# Tuning a minibinder for 7,8-dihydroneopterin aldolase

The target is 7,8-dihydroneopterin aldolase from Membranihabitans.

Target sequence: MKSKIIIQGMHFKAHHGYYLEERKIGGQYSIDMEIEYDIQKAAQHDNLEDTINYEKIYAICKSEMAISQKLIETVGLNLVEKVRAEFPEVLHLILTIHKLNPPLDGLVDRASVRIEV

Starting binder, 67 residues: MIRIEIILDFPDGQVILRADENNVSFESYIPIPEDIQEYLIRQFSVILEKAFGNPELLEEFKEKLKQ

Computed backbone of the complex, before any changes:
Amino acid sequence: MKSKIIIQGMHFKAHHGYYLEERKIGGQYSIDMEIEYDIQKAAQHDNLEDTINYEKIYAICKSEMAISQKLIETVGLNLVEKVRAEFPEVLHLILTIHKLNPPLDGLVDRASVRIEV
Amino acid sequence: MIRIEIILDFPDGQVILRADENNVSFESYIPIPEDIQEYLIRQFSVILEKAFGNPELLEEFKEKLKQ
Repeated sequence: MKSKIIIQGMHFKAHHGYYLEERKIGGQYSIDMEIEYDIQKAAQHDNLEDTINYEKIYAICKSEMAISQKLIETVGLNLVEKVRAEFPEVLHLILTIHKLNPPLDGLVDRASVRIEV
Repeated sequence: MIRIEIILDFPDGQVILRADENNVSFESYIPIPEDIQEYLIRQFSVILEKAFGNPELLEEFKEKLKQ
């Protein structure tokens, strides 16, 4: 039996970016995540604190967003790896990271990376 | 099975890059400026190495971008 956790609009100020000035100033980011998981496998946890939930997902996102990276793709791949490693009940994961107003000569309103595993 | 998209939202359109283990493609609703092309090549090369370990996809992407 499968269930989903859907989290949209997790906002962070974070210091990612390829250019040094970009990392110094920081930027506005949002993260969307859709997680499909096995309810029967999740219910086998003897401790409720070990079960996947939106608070734990948000905490993982907050931790990873606090670590400055040159590429948001790296942040995305690290997030996917960490969520799947911590919660083996995860069957399918769709992650989207949006960077608002990236420094691309003012021509781009938003740059996004979407990763599906 | 990892699928990755890079999406750039311009005021008047989008540029979307897609990759999996075997394929790369892109859609552009606007002409892609040269400095944006360089940005895409740089970003995508890291993804293709980290996620797929397939240098042939990077070369395919570079060829498609020049068209």

All structures and binding outcomes here are computer predictions, not measurements.

## 1. L8F

L8 lies in the binder's first strand and has no assignable contacts, since the starting design cannot be placed reliably on the target. Is L8F predicted to weaken or strengthen the association?

Result: It weakens the predicted association. The aromatic variant also lacks a reliable placement, so contacts offer no explanation.

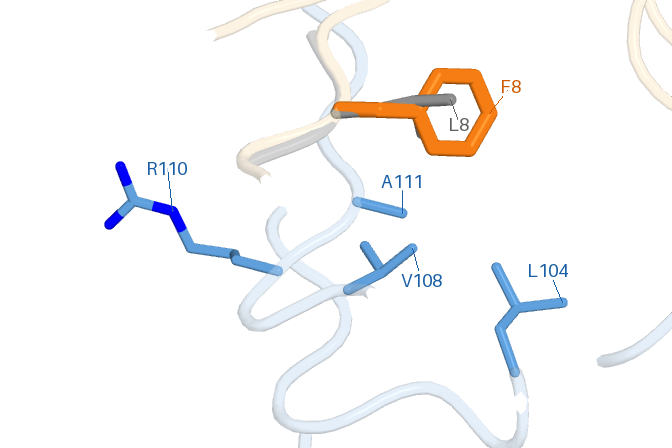
L8F near target L104, V108, R110 and A111, with the old side chain in gray, the new one in orange and target residues in blue. These views use one predicted model apiece and draw its polar contacts as dashes; some don't hold up in repeat predictions, and the text doesn't count them.

## 2. E5I and R42N

E5, in the first strand, and R42, in the first helix, are charged residues with no known partners yet. Does this variant gain or lose predicted affinity?

Result: It loses predicted affinity. Both charges are gone and the binding mode stays uncertain, so neither mutation can be singled out.

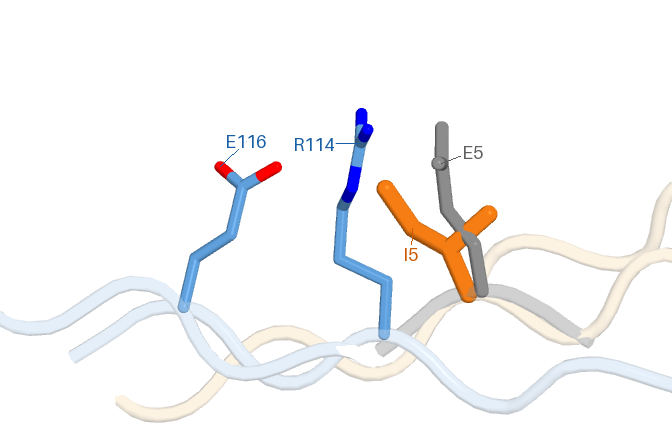
E5I with target R114 and E116.

## 3. D35G and R42M

Both positions belong to the first helix of the still unplaced binder. What effect do D35G and R42M have on predicted affinity?

Result: No discernible effect. M42 rests against target Y18, while G35 makes no consistent contact. Methionine suits an aromatic neighbor, but the pair brings no net benefit and is not kept.

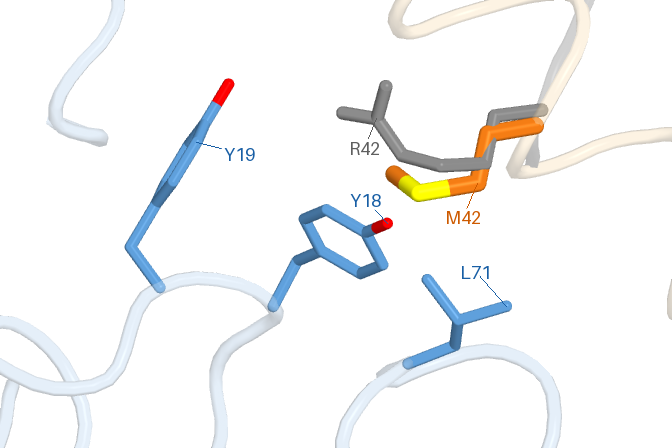
R42M with target Y18, Y19 and L71.

## 4. I4R and E5I

These first-strand neighbors have no established contacts. I4R adds a charge and E5I removes one. Does the pair weaken or strengthen the modelled association?

Result: It weakens it. Again no dependable binding mode emerges. Both variants containing E5I fare worse, though neither tests it alone.

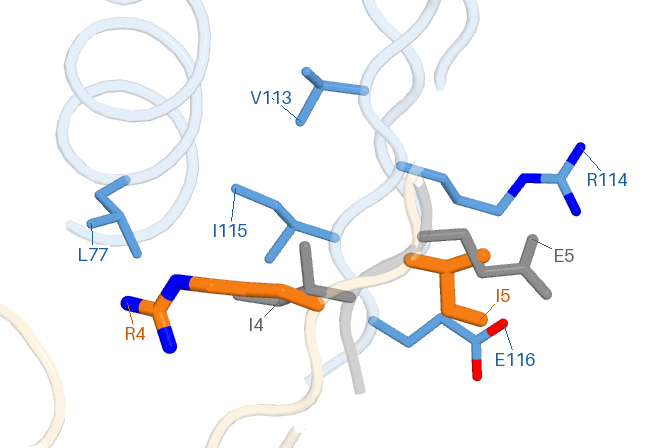
I4R and E5I with target L77 and V113 through E116.

## 5. D35E and P55M

D35 sits in the first helix and P55 in the second, both without defined partners. Is this variant expected to gain or lose affinity?

Result: It gains a great deal of predicted affinity and becomes the parent sequence, the design on which later mutations build.

The binder now has a defined position. E35 lies against target L104, despite the like charge of nearby D105, and M55 has no lasting target contact. Glutamate's extra reach may help, or replacing proline may steady the second helix, but their contributions cannot be separated.

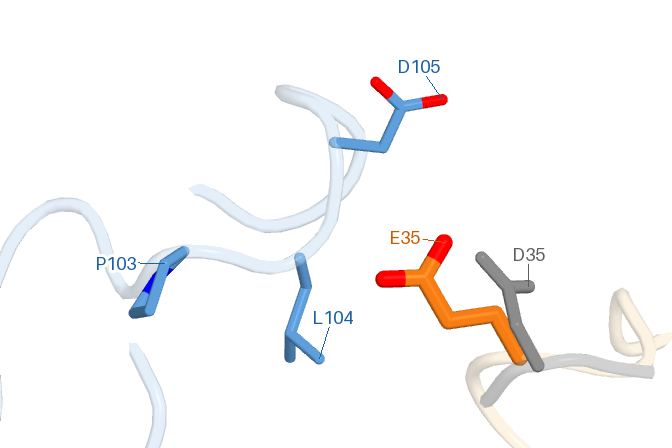
D35E with target P103, L104 and D105.

## 6. I4E and L8W

In the new parent sequence, first-strand I4 touches target I115, and L8 nestles against target V108 and A111. How do I4E and L8W affect predicted affinity?

Result: Predicted affinity falls sharply, and the binder no longer docks convincingly. A charge beside a hydrophobic partner and a bulky ring in place of leucine could each be responsible.

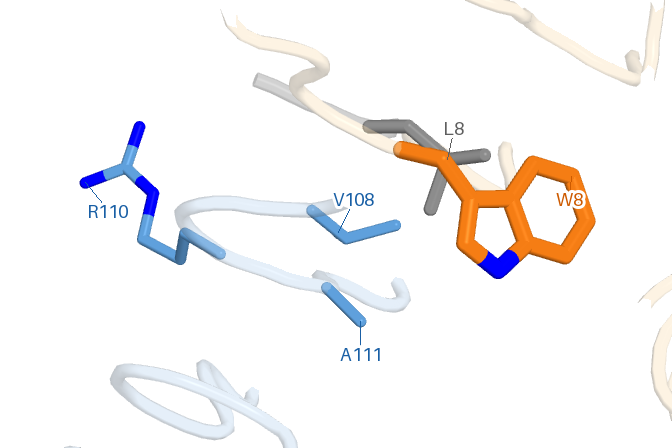
L8W with target V108, R110 and A111.

## 7. I36L

I36, in the first helix, leans on L104 in a target loop. Does I36L weaken or strengthen the predicted association?

Result: It weakens it greatly. L36 still touches target L104, so the contacts do not account for the drop. The two side chains have the same size but branch differently, which suggests that exact shape matters here.

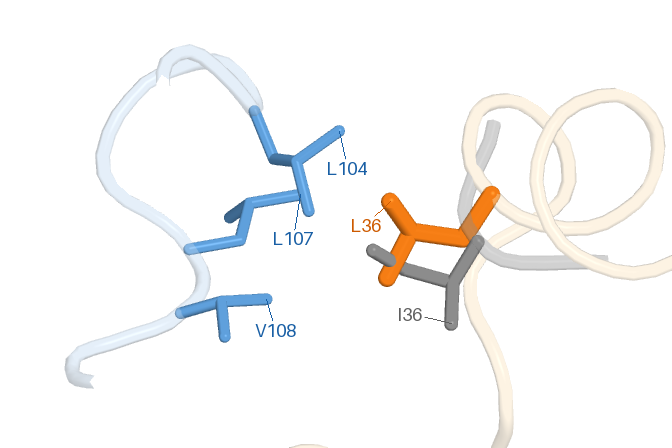
I36L with target L104, L107 and V108.

## 8. I4Y

I4 makes a hydrophobic contact with I115 on the target's strand. Does I4Y gain or lose affinity in the model?

Result: It loses predicted affinity. Y4 keeps target I115 and also reaches L77, but binder Q43 loses touch with target L71. The larger ring may nudge the binder's helix out of place, so an added contact need not mean a better fit.

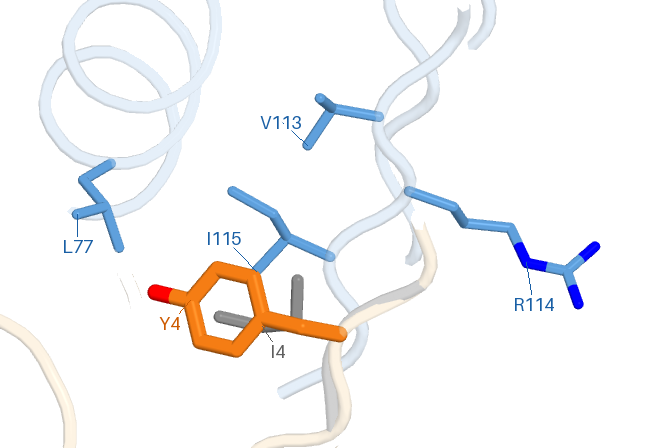
I4Y with target L77, V113, R114 and I115.

## 9. I6N and K50M

First-strand I6 only grazes target E73 and S112, while K50, in the first helix, lies along target T74 and L77. What do I6N and K50M do to predicted affinity?

Result: Predicted affinity decreases. N6 hydrogen-bonds to target E73 and M50 keeps the lysine's partners, but binder Q43 slips off target L71. The new bond may not repay the loss of a hydrophobic strand residue, although K50M could also contribute.

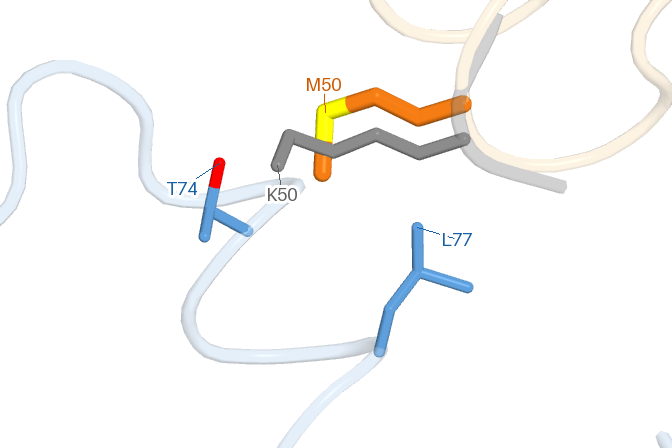
K50M with target T74 and L77.

## 10. R3E and I36V

First-strand R3 pairs its backbone with target E116, while its side chain lies against that residue and forms a salt bridge. I36 contacts target L104. Are R3E and I36V predicted to weaken or strengthen the association?

Result: They weaken it. E3 retains the backbone hydrogen bond but puts a negative charge beside target E116. The smaller V36 leaves target L104 and just brushes V108. Charge repulsion and looser packing are both plausible costs.

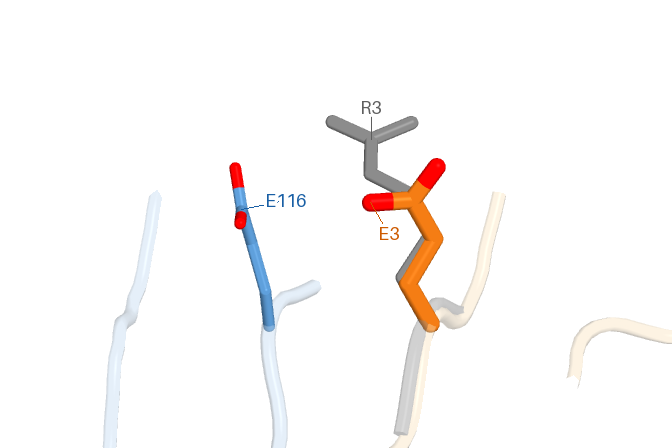
R3E with target E116.

## 11. F10L and A51S

F10, in the first strand, covers target loop residues L107 and V108. A51, in the first helix, meets target L77. Does this variant gain or lose predicted affinity?

Result: It loses heavily, and its predicted placement becomes unreliable. Leucine offers less surface than phenylalanine, and serine brings a polar group to a hydrophobic contact. Either could undermine the fit.

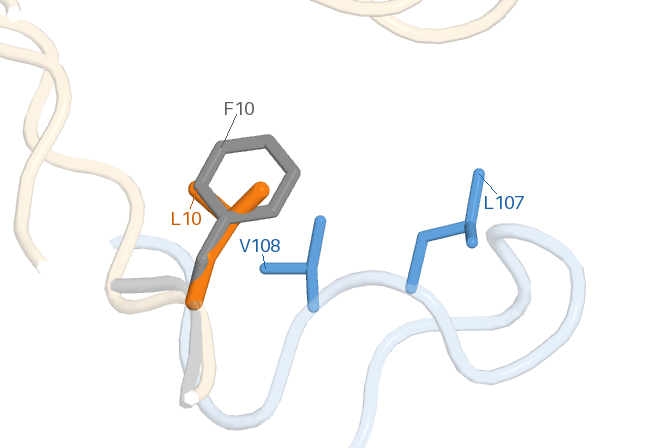
F10L with target L107 and V108.

## 12. I2M and V46F

I2, just ahead of the first strand, touches target V117, and V46, in the first helix, touches target L71. How do I2M and V46F change predicted affinity?

Result: Predicted affinity rises substantially, and this variant becomes the parent sequence.

M2 spans target L77, I115 and V117, while F46 spreads across L71, E73 and T74. Both larger side chains probably fill space their predecessors left open, though neither is tested alone. The gain comes even as binder Q43 loses target L71 and binder K50 loses target L77.

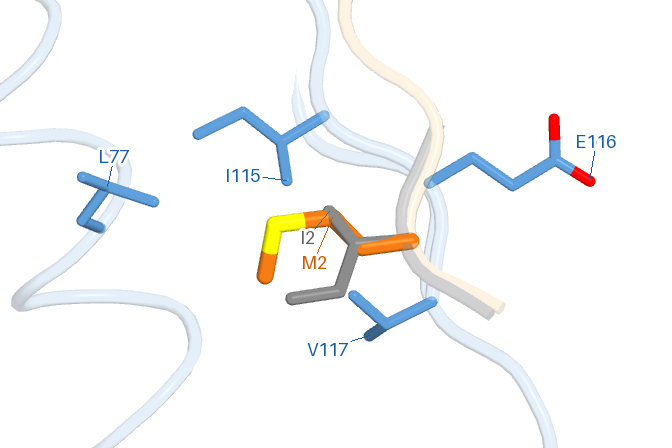
I2M with target L77, I115, E116 and V117.

## 13. E5D

First-strand E5 meets target R114 through a backbone hydrogen bond, close packing and a salt bridge. Does E5D weaken or strengthen the computed association?

Result: It does neither, so E5 stays. The shorter D5 preserves these interactions, suggesting that either acid will serve. Binder I7 now also touches target R114, and binder R18 brings a like charge near it, with no net effect.

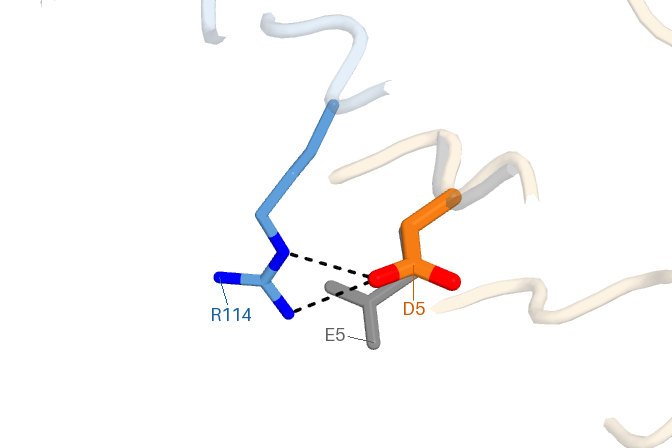
E5D with target R114.

## 14. Q43H

Q43, in the first helix, rests against target E73 and hydrogen-bonds to it. Is Q43H predicted to gain or lose affinity?

Result: It gains predicted affinity and becomes the parent sequence. H43 keeps both interactions with target E73 and restores contact with L71. Histidine likely suits this mixed site because its ring offers a hydrogen-bonding edge and a flat face for the leucine.

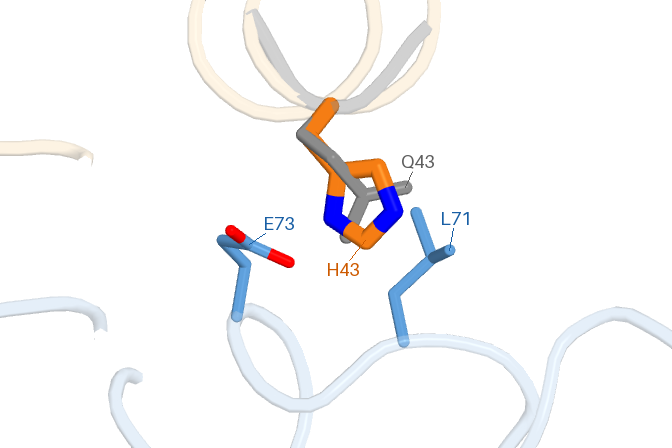
Q43H with target L71 and E73.

## 15. D9Q

First-strand D9 makes backbone hydrogen bonds with target D109 and R110, plus a salt bridge to R110. What is the effect of D9Q on predicted affinity?

Result: There is no discernible effect, and D9 stays. Q9 keeps the backbone bonds and lies against target R110 without the salt bridge. Either the packing compensates or the charge pair contributes little.

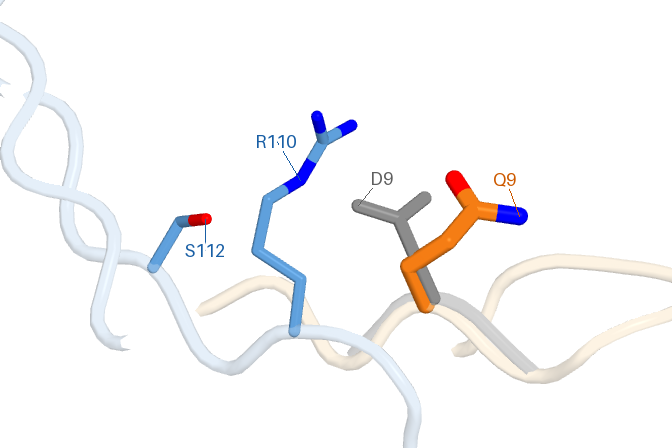
D9Q with target R110 and S112.

## 16. I7Q and I36Y

I7 pairs its backbone with S112 on the target's strand, and I36 sits against target L104. Do I7Q and I36Y weaken or strengthen the predicted association?

Result: They weaken it severely. Q7 keeps the backbone bond, while Y36 leaves target L104, touches V108 and hydrogen-bonds to the backbone of D105 and L107.

Binder I6 gains target E73, but binder E5, L8 and P33 lose their packing against target R114, V108 and L107, respectively. Tyrosine may be wedging the surfaces apart. That would fit the apparent shape sensitivity of position 36, though I7Q may share the blame.

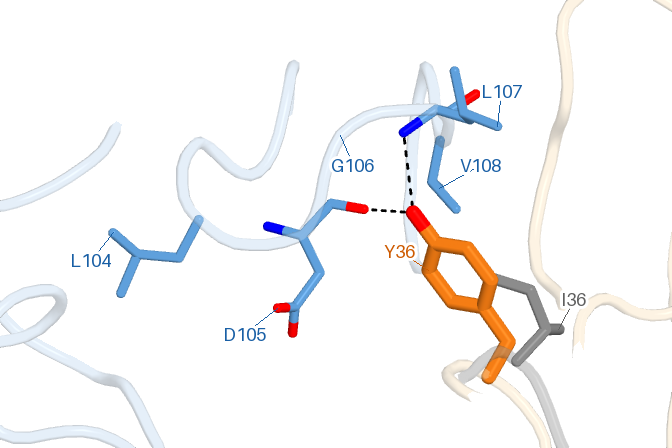
I36Y with target loop residues L104 through V108.

## 17. Y39H and A51R

In the first helix, Y39 contacts target L104 and A51 contacts target L77. Does this variant gain or lose affinity in the prediction?

Result: It loses a great deal of predicted affinity. H39 and R51 keep the same partners, so the contacts alone do not explain why. A smaller, more polar ring or a long, charged side chain may be a poor match for these leucines.

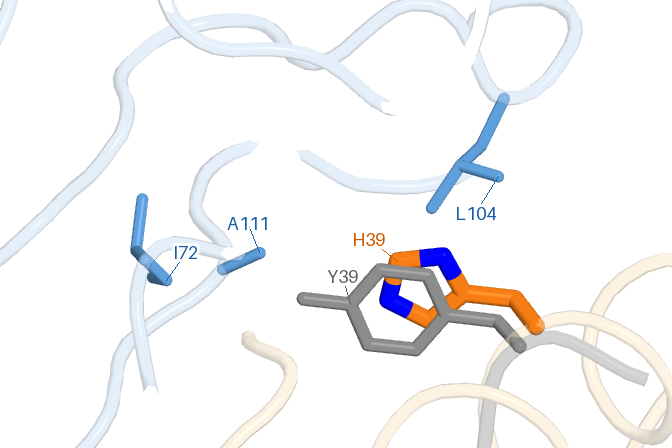
Y39H with target I72, L104 and A111.

## What this target wants from a binder

The best design is variant 14, which carries I2M, D35E, Q43H, V46F and P55M. It has a confidently modelled interface and is predicted to bind far better than the starting design.

Final sequence: MMRIEIILDFPDGQVILRADENNVSFESYIPIPEEIQEYLIRHFSFILEKAFGNMELLEEFKEKLKQ

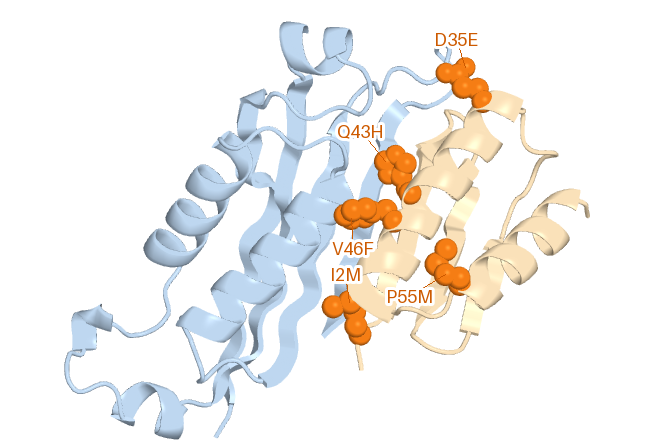
The final complex, with the target in pale blue, the binder in pale orange and the mutated side chains as orange spheres.

The predictions favor a binder strand that pairs with the target's strand from D109 to E116, using the backbones of R3, E5, I7 and D9. A positive side chain at position 3 complements target E116, and either acid at position 5 complements R114. The charge at position 9 appears optional.

Hydrophobic side chains flank this pairing. Binder M2 and I4 cover target I115, with M2 extending to L77 and V117, while binder L8 and F10 meet target V108. Binder E35, I36 and Y39 gather around target L104, where isoleucine at position 36 fares better than every replacement tried.

Farther along the first helix, the predictions favor a hydrogen-bonding ring at position 43 for target L71 and E73. The best design also has a broad aromatic at 46 and a small alanine at 51 against target L77. M2 and F46 are supported only as a pair, as are E35 and M55.

The modelled results argue against aromatic bulk at positions 4 and 8 and against reshaping I36. With less certainty, since these mutations come in pairs, they also discourage reversing the charge at 3, shrinking F10 or Y39, and putting polar side chains at 4, 6 or 51.